Scientist: The target is a DUF4232 domain-containing protein from Actinomycetes, possibly just one domain of it.

Its sequence is: MTADLQVSVTPDQGSAGHIGYLIGFTNTGQQSCSMFGYPGVSVVGGGNGTQIGQAADRHDWAHARVVVAPGATVTAGLLAVNIGDNGGPLADLCKVVDADGYRIYPPGNTAAAYVPQRNMKACSSDTHWLQVYPVTSRPLGH

The starting minibinder, 64 residues long, is: SLLEKFKKFDENEKFQVLSVLKRSDPELFKKALSTIPGFTEKDHDAKVEALEEPILFDRFYKKN

Structure prediction before any mutation:
Amino acid sequence: MTADLQVSVTPDQGSAGHIGYLIGFTNTGQQSCSMFGYPGVSVVGGGNGTQIGQAADRHDWAHARVVVAPGATVTAGLLAVNIGDNGGPLADLCKVVDADGYRIYPPGNTAAAYVPQRNMKACSSDTHWLQVYPVTSRPLGH
Amino acid sequence: SLLEKFKKFDENEKFQVLSVLKRSDPELFKKALSTIPGFTEKDHDAKVEALEEPILFDRFYKKN
């Protein structure tokens, strides 16, 4: 299934010291597939796929199975606390480092996709600064 | 201390810190929350939910 999915991460909106992202899963295969629950989301760096900091926590929301037809996209939200370049008000809680991108497991999959990000900062501490939401068929930003 | 710095932060800075503490250090979250008169954990959760609406909210994302 992961081999037949294109995974994207799109910044959506920042507000009140948080940044929202939409994780997109596009079915590039010829058969419908289904997803249920949460993607696995972690940040990687060091040029070698090493996980930086804590993986995203699952935010407790109602969710249902979604069917992804060929060519269709489903999304999951990712909410990050804005850590800036140096932590700002979080400086005592979060050692900010450079990162390379996201490692994303589609719901129910053991194979991950890598989504590179330029100029990415991540919290390398054991601080929980990321939350992920269940997949939904709602289009991005609408 | 972190709590002394926290008392001096503005509303958005406090919100950032509370968001991290809730999952990372629940005991310190409760202490920090108590320094804000009249502000409860429900109020904090409501602020988080307000961030969710523009991006994530539809009938499949409604809270139980």

What is the site like?

Colleague: It spans several strands, their neighboring loops and a little helix, mixing hydrophobic and aromatic side chains with polar ones. All structures and binding effects here are computed, with no experimental test behind them. Each mutant is compared with the reference, the best design so far.

Scientist: What do Phe15→Met and Arg23→Gln do in the binder's second helix?

Colleague: They are predicted to weaken binding greatly. Phe15 originally rests on target Ala16 and His18, while Arg23 forms a salt bridge with target Asp57 and a hydrogen bond with Gln131. Neutral glutamine cannot keep that bridge, but the mutant has no reliable modeled placement, and neither swap can be singled out.

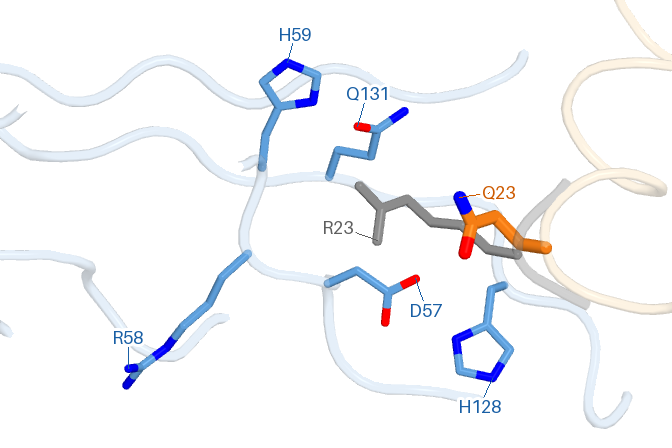
Arg23→Gln, with the old side chain gray, the new one orange, and target residues including Asp57, His128 and Gln131 blue. Here and below, any dashes link polar atoms that lie close in one sampled model; the text counts only contacts that most of the models share.

Scientist: And Tyr61→Phe, in the binder's tail?

Colleague: Predicted binding is about the same. Tyr61 lies against target Trp61, Tyr133, Pro134 and Thr136 and hydrogen-bonds to the Pro134 backbone. Phenylalanine meets target Arg138 instead, suggesting that the original contacts are dispensable.

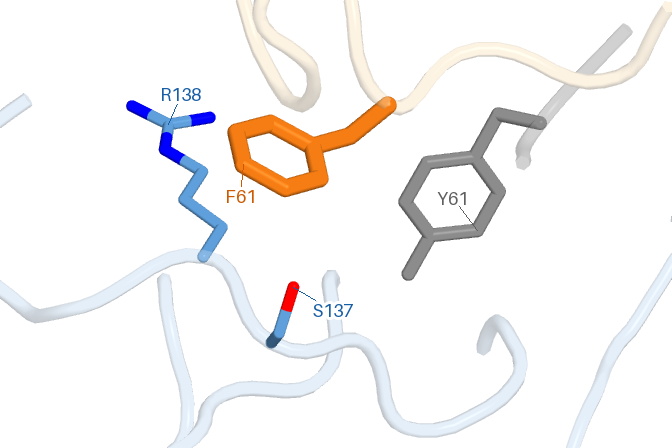
Tyr61→Phe near target Ser137 and Arg138, with the old binder overlaid on the new pose.

Scientist: What about the flanking pair, Phe60→Tyr and Lys62→His?

Colleague: They leave predicted binding essentially unchanged. Both original residues only graze the target. Tyr60 settles against target Thr136, Ser137 and Arg138, and His62 makes a backbone hydrogen bond with target Ala62, without evident benefit.

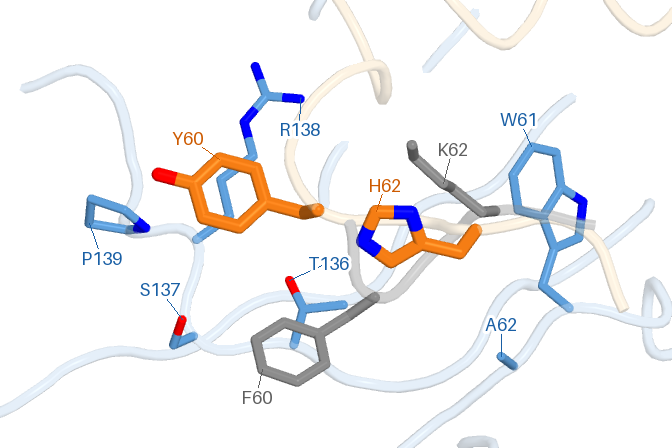
Phe60→Tyr and Lys62→His near target Ala62, Thr136 and Arg138, with the old binder overlaid on the new pose.

Scientist: Suppose Phe15→Lys accompanies Tyr61→Phe?

Colleague: That mutant is predicted to weaken binding sharply, and it cannot be placed with confidence. Tyr61→Phe was tolerated alone, which points to Lys15. A flexible, charged chain probably substitutes poorly for the ring against target Ala16 and His18.

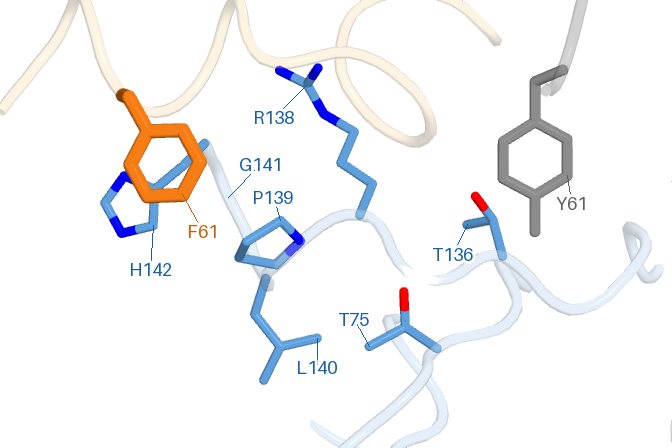
Tyr61→Phe near target Thr136 and Arg138, with the mutant overlaid on the earlier design's pose.

Scientist: How about Ile55→Ser, in the fourth helix, with Tyr61→Met?

Colleague: Little change in binding is predicted. Position 55 gives up its contact with target Gly20 and merely brushes Asp12 and Gln13, while Met61 finds no lasting partner. Neither original side chain seems essential.

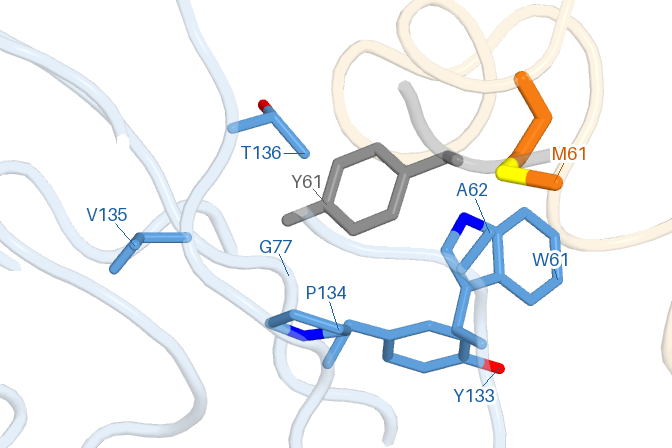
Tyr61→Met near target Trp61, Tyr133 and Pro134.

Scientist: What happens with Pro54→Arg, also in the fourth helix?

Colleague: It is predicted to strengthen binding, and this mutant replaces the starting design as the reference. Proline hardly reaches target Gln13, whereas the backbone of Arg54 hydrogen-bonds to target His142. Removing proline's backbone constraints may therefore matter more than adding charge.

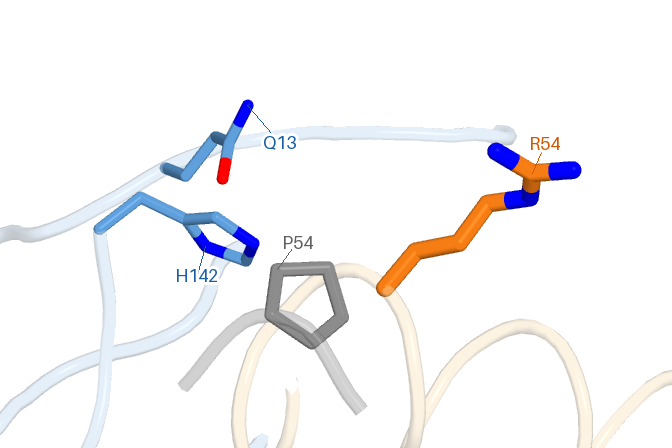
Pro54→Arg near target Gln13 and His142.

Scientist: And Ser19→Phe, in the second helix?

Colleague: Predicted binding holds level, so the swap is not kept. A hydrogen bond to target His18 gives way to ring contacts with His18, Leu79, Val81 and Gln131, while binder Arg23 loses its packing against Gln131. The gains and losses may cancel.

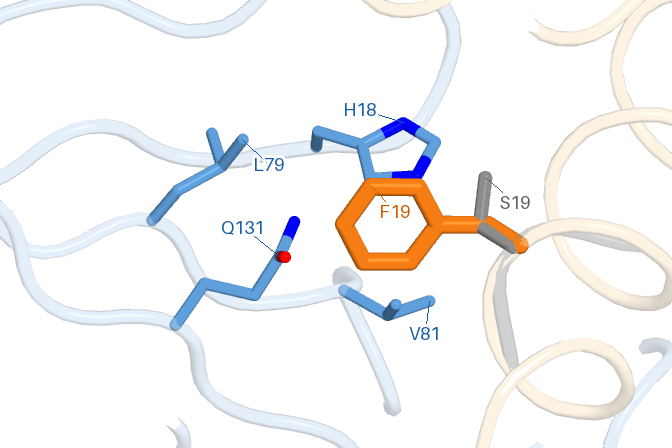
Ser19→Phe near target His18, Leu79, Val81 and Gln131.

Scientist: What does Lys5→Pro do in the first helix?

Colleague: It makes no appreciable difference to predicted binding. The salt bridge to target Asp92 disappears, leaving a glancing contact, so that charge pair apparently contributes little.

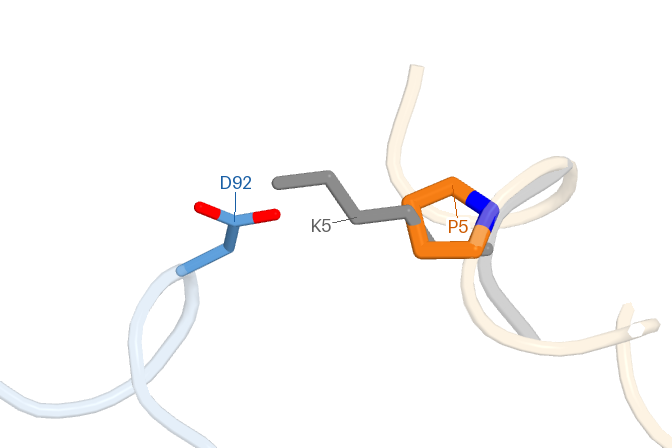
Lys5→Pro beside target Asp92.

Scientist: And Leu21→Ile, in the second helix?

Colleague: This swap is predicted to weaken binding. Both side chains meet target Leu93, so the contacts do not explain it. Isoleucine branches closer to the backbone and may suit the helix less well.

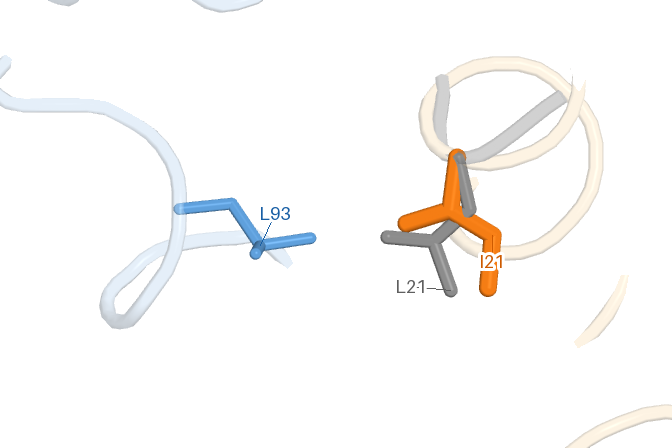
Leu21→Ile beside target Leu93.

Scientist: What if Ser19→Phe comes with Leu56→Phe, in the fourth helix?

Colleague: Together they are predicted to strengthen binding, and both enter the reference. Leu56 touches target Trp61 and Tyr133. Phe56 keeps those and the backbone hydrogen bond to target Gly141, adding Gly20, Leu22, Gly77, Leu78 and Leu79. Phe19 makes the same contacts that brought no gain alone, so the larger ring at 56 probably helps by filling this hydrophobic patch, though the two could cooperate.

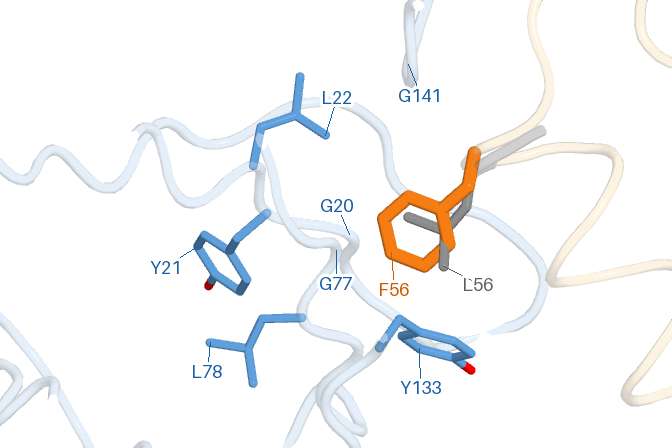
Leu56→Phe near target Gly20, Leu22, Gly77, Leu78 and Tyr133.

Scientist: How do Asn12→Tyr and Ser24→Tyr fare in the second helix?

Colleague: A large weakening of binding is predicted. Position 12 still touches target Ala16, but Tyr24 trades serine's hydrogen bond to the target His128 backbone for contact with Asp126 and Thr127. Binder Val20 and Arg23 also lose packing. The added bulk may unseat the helix, though either tyrosine could be responsible.

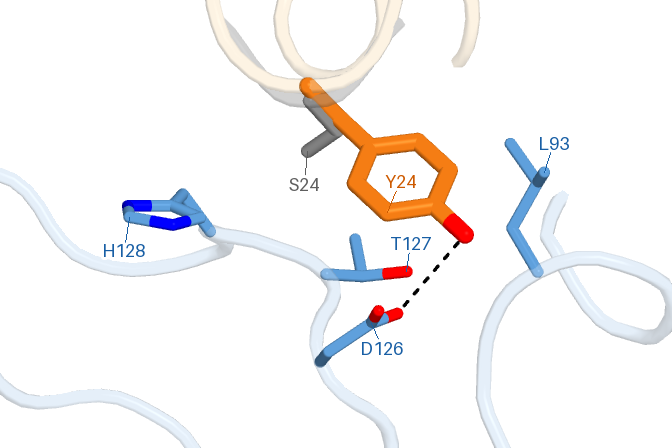
Ser24→Tyr near target Asp126, Thr127 and His128.

Scientist: What about Glu52→Asn, in the fourth helix?

Colleague: It is predicted to weaken binding. Asparagine retains the hydrogen bonds to target His59 and Tyr133 and the contact with Trp61, so its own partners offer no explanation. Contacts shift elsewhere, and the cost may lie in binder Leu51 leaving target Leu79 or Phe56 losing its bond to target Gly141.

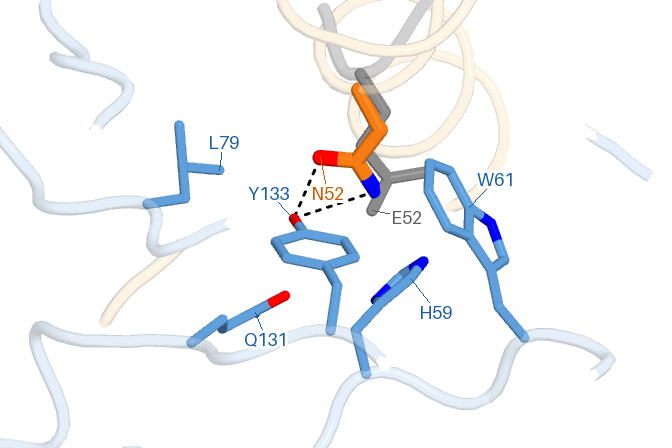
Glu52→Asn near target His59, Trp61 and Tyr133.

Scientist: And Phe15→His with Phe56→Trp?

Colleague: Predicted binding weakens greatly. His15 keeps target His18 but loses Ala16. Trp56 reaches target Asp12 and Leu140 while losing Trp61, Leu79 and the Gly141 bond. Histidine may be too polar or tryptophan too large; their effects cannot be separated.

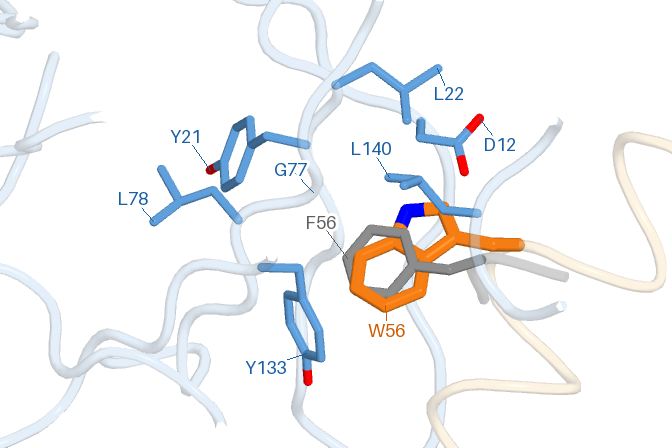
Phe56→Trp near target Asp12, Leu22, Tyr133 and Leu140.

Scientist: What follows from Arg23→Pro with Leu51→Glu, in the second and fourth helices?

Colleague: The pair is predicted to weaken binding. Pro23 still touches target His128 but forfeits the Asp57 salt bridge and may distort its helix. Glu51 hydrogen-bonds to target Ser15 and His18 but loses leucine's hydrophobic contact with Leu79. Either loss could matter.

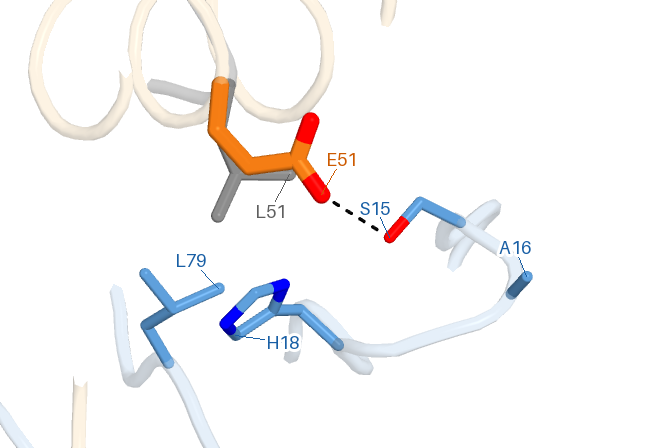
Leu51→Glu near target Ser15, His18 and Leu79.

Scientist: How about Glu52→Ser, with Arg59→His in the tail?

Colleague: This mutant is predicted to strengthen binding and becomes the reference. Ser52 keeps target Trp61 and the Tyr133 hydrogen bond but releases target His59. Binder Glu49 now hydrogen-bonds to that histidine and Trp61, and binder Arg23 to the target Arg58 backbone. Binder position 59 has no stable contact before or after. Serine may make room for Glu49 better than asparagine does, but neither swap is isolated.

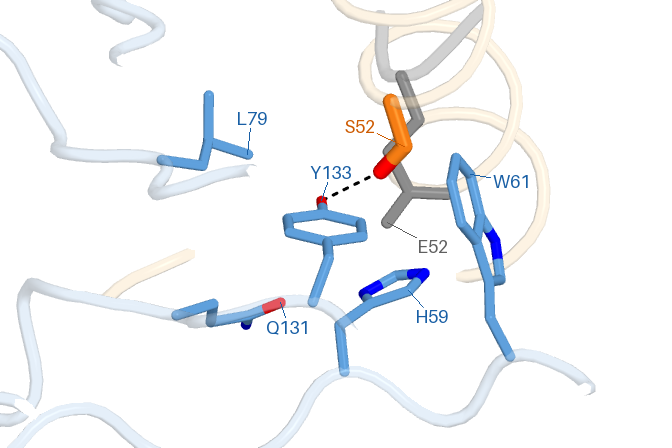
Glu52→Ser near target His59, Trp61 and Tyr133.

Scientist: And Ile55→Leu?

Colleague: Binding is predicted to stay much the same, so isoleucine remains. Leucine exchanges contact with target Ser15 and a backbone hydrogen bond to His142 for packing against Gln13 and Gly14, apparently an even trade.

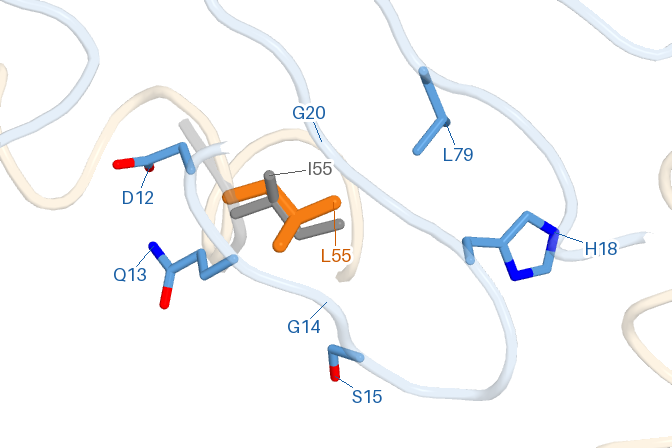
Ile55→Leu near target Gln13, Gly14 and Ser15.

Scientist: What do Glu49→Leu and Ile55→Glu do in the fourth helix?

Colleague: They are predicted to weaken binding severely. Leu49 still touches target Trp61 but cannot hydrogen-bond to it or to target His59. Glu55 meets target Gly20 and brings negative charge close to Asp12. Lost bonds and repulsion are both plausible causes.

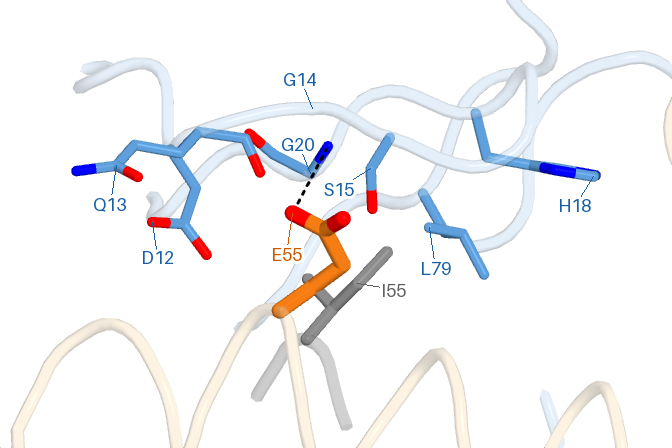
Ile55→Glu near target Asp12, Ser15 and Gly20.

Scientist: Which design is best overall?

Colleague: The one carrying Ser19→Phe, Glu52→Ser, Pro54→Arg, Leu56→Phe and Arg59→His. It is predicted to bind far more strongly than the start, with a confidently modeled interface.

Its sequence is: SLLEKFKKFDENEKFQVLFVLKRSDPELFKKALSTIPGFTEKDHDAKVEALSERIFFDHFYKKN

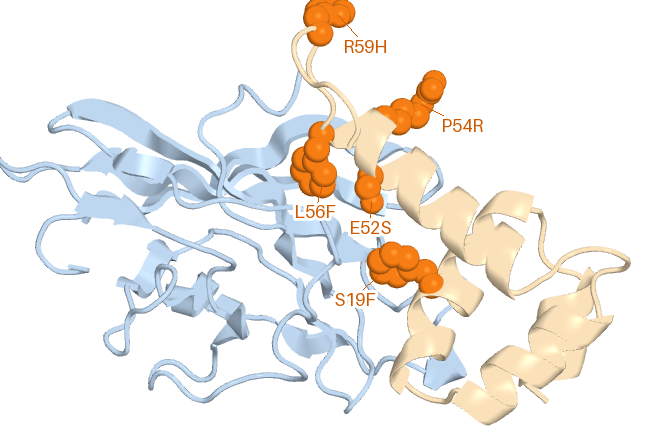
The final complex, with the target pale blue, the binder pale orange and side chains that differ from the start as orange spheres.

Scientist: So what does this target want from a binder?

Colleague: The predictions favor an interface carried by the second and fourth helices. In the second, they favor Phe15 against target Ala16 and His18, leucine at 21 against target Leu93, positive Arg23 beside target Asp57, and small, polar Ser24 at the target His128 backbone.

In the fourth, they favor phenylalanine at 56 against target Leu22, Leu78 and Tyr133, hydrophobic Leu51, and arginine over proline at 54. Glu49 and a small Ser52 supply hydrogen bonds around target His59, Trp61 and Tyr133. Binder Lys5 and tail positions 60 to 62 tolerate change, and position 55 accepts serine or leucine.

The predictions disfavor isoleucine at 21, asparagine at 52 and lysine at 15. Less certainly, because the evidence comes from paired swaps, they argue against other replacements of Phe15, losing Arg23 or Glu49, tyrosines at 12 and 24, tryptophan at 56, and negative charge at 51 or 55.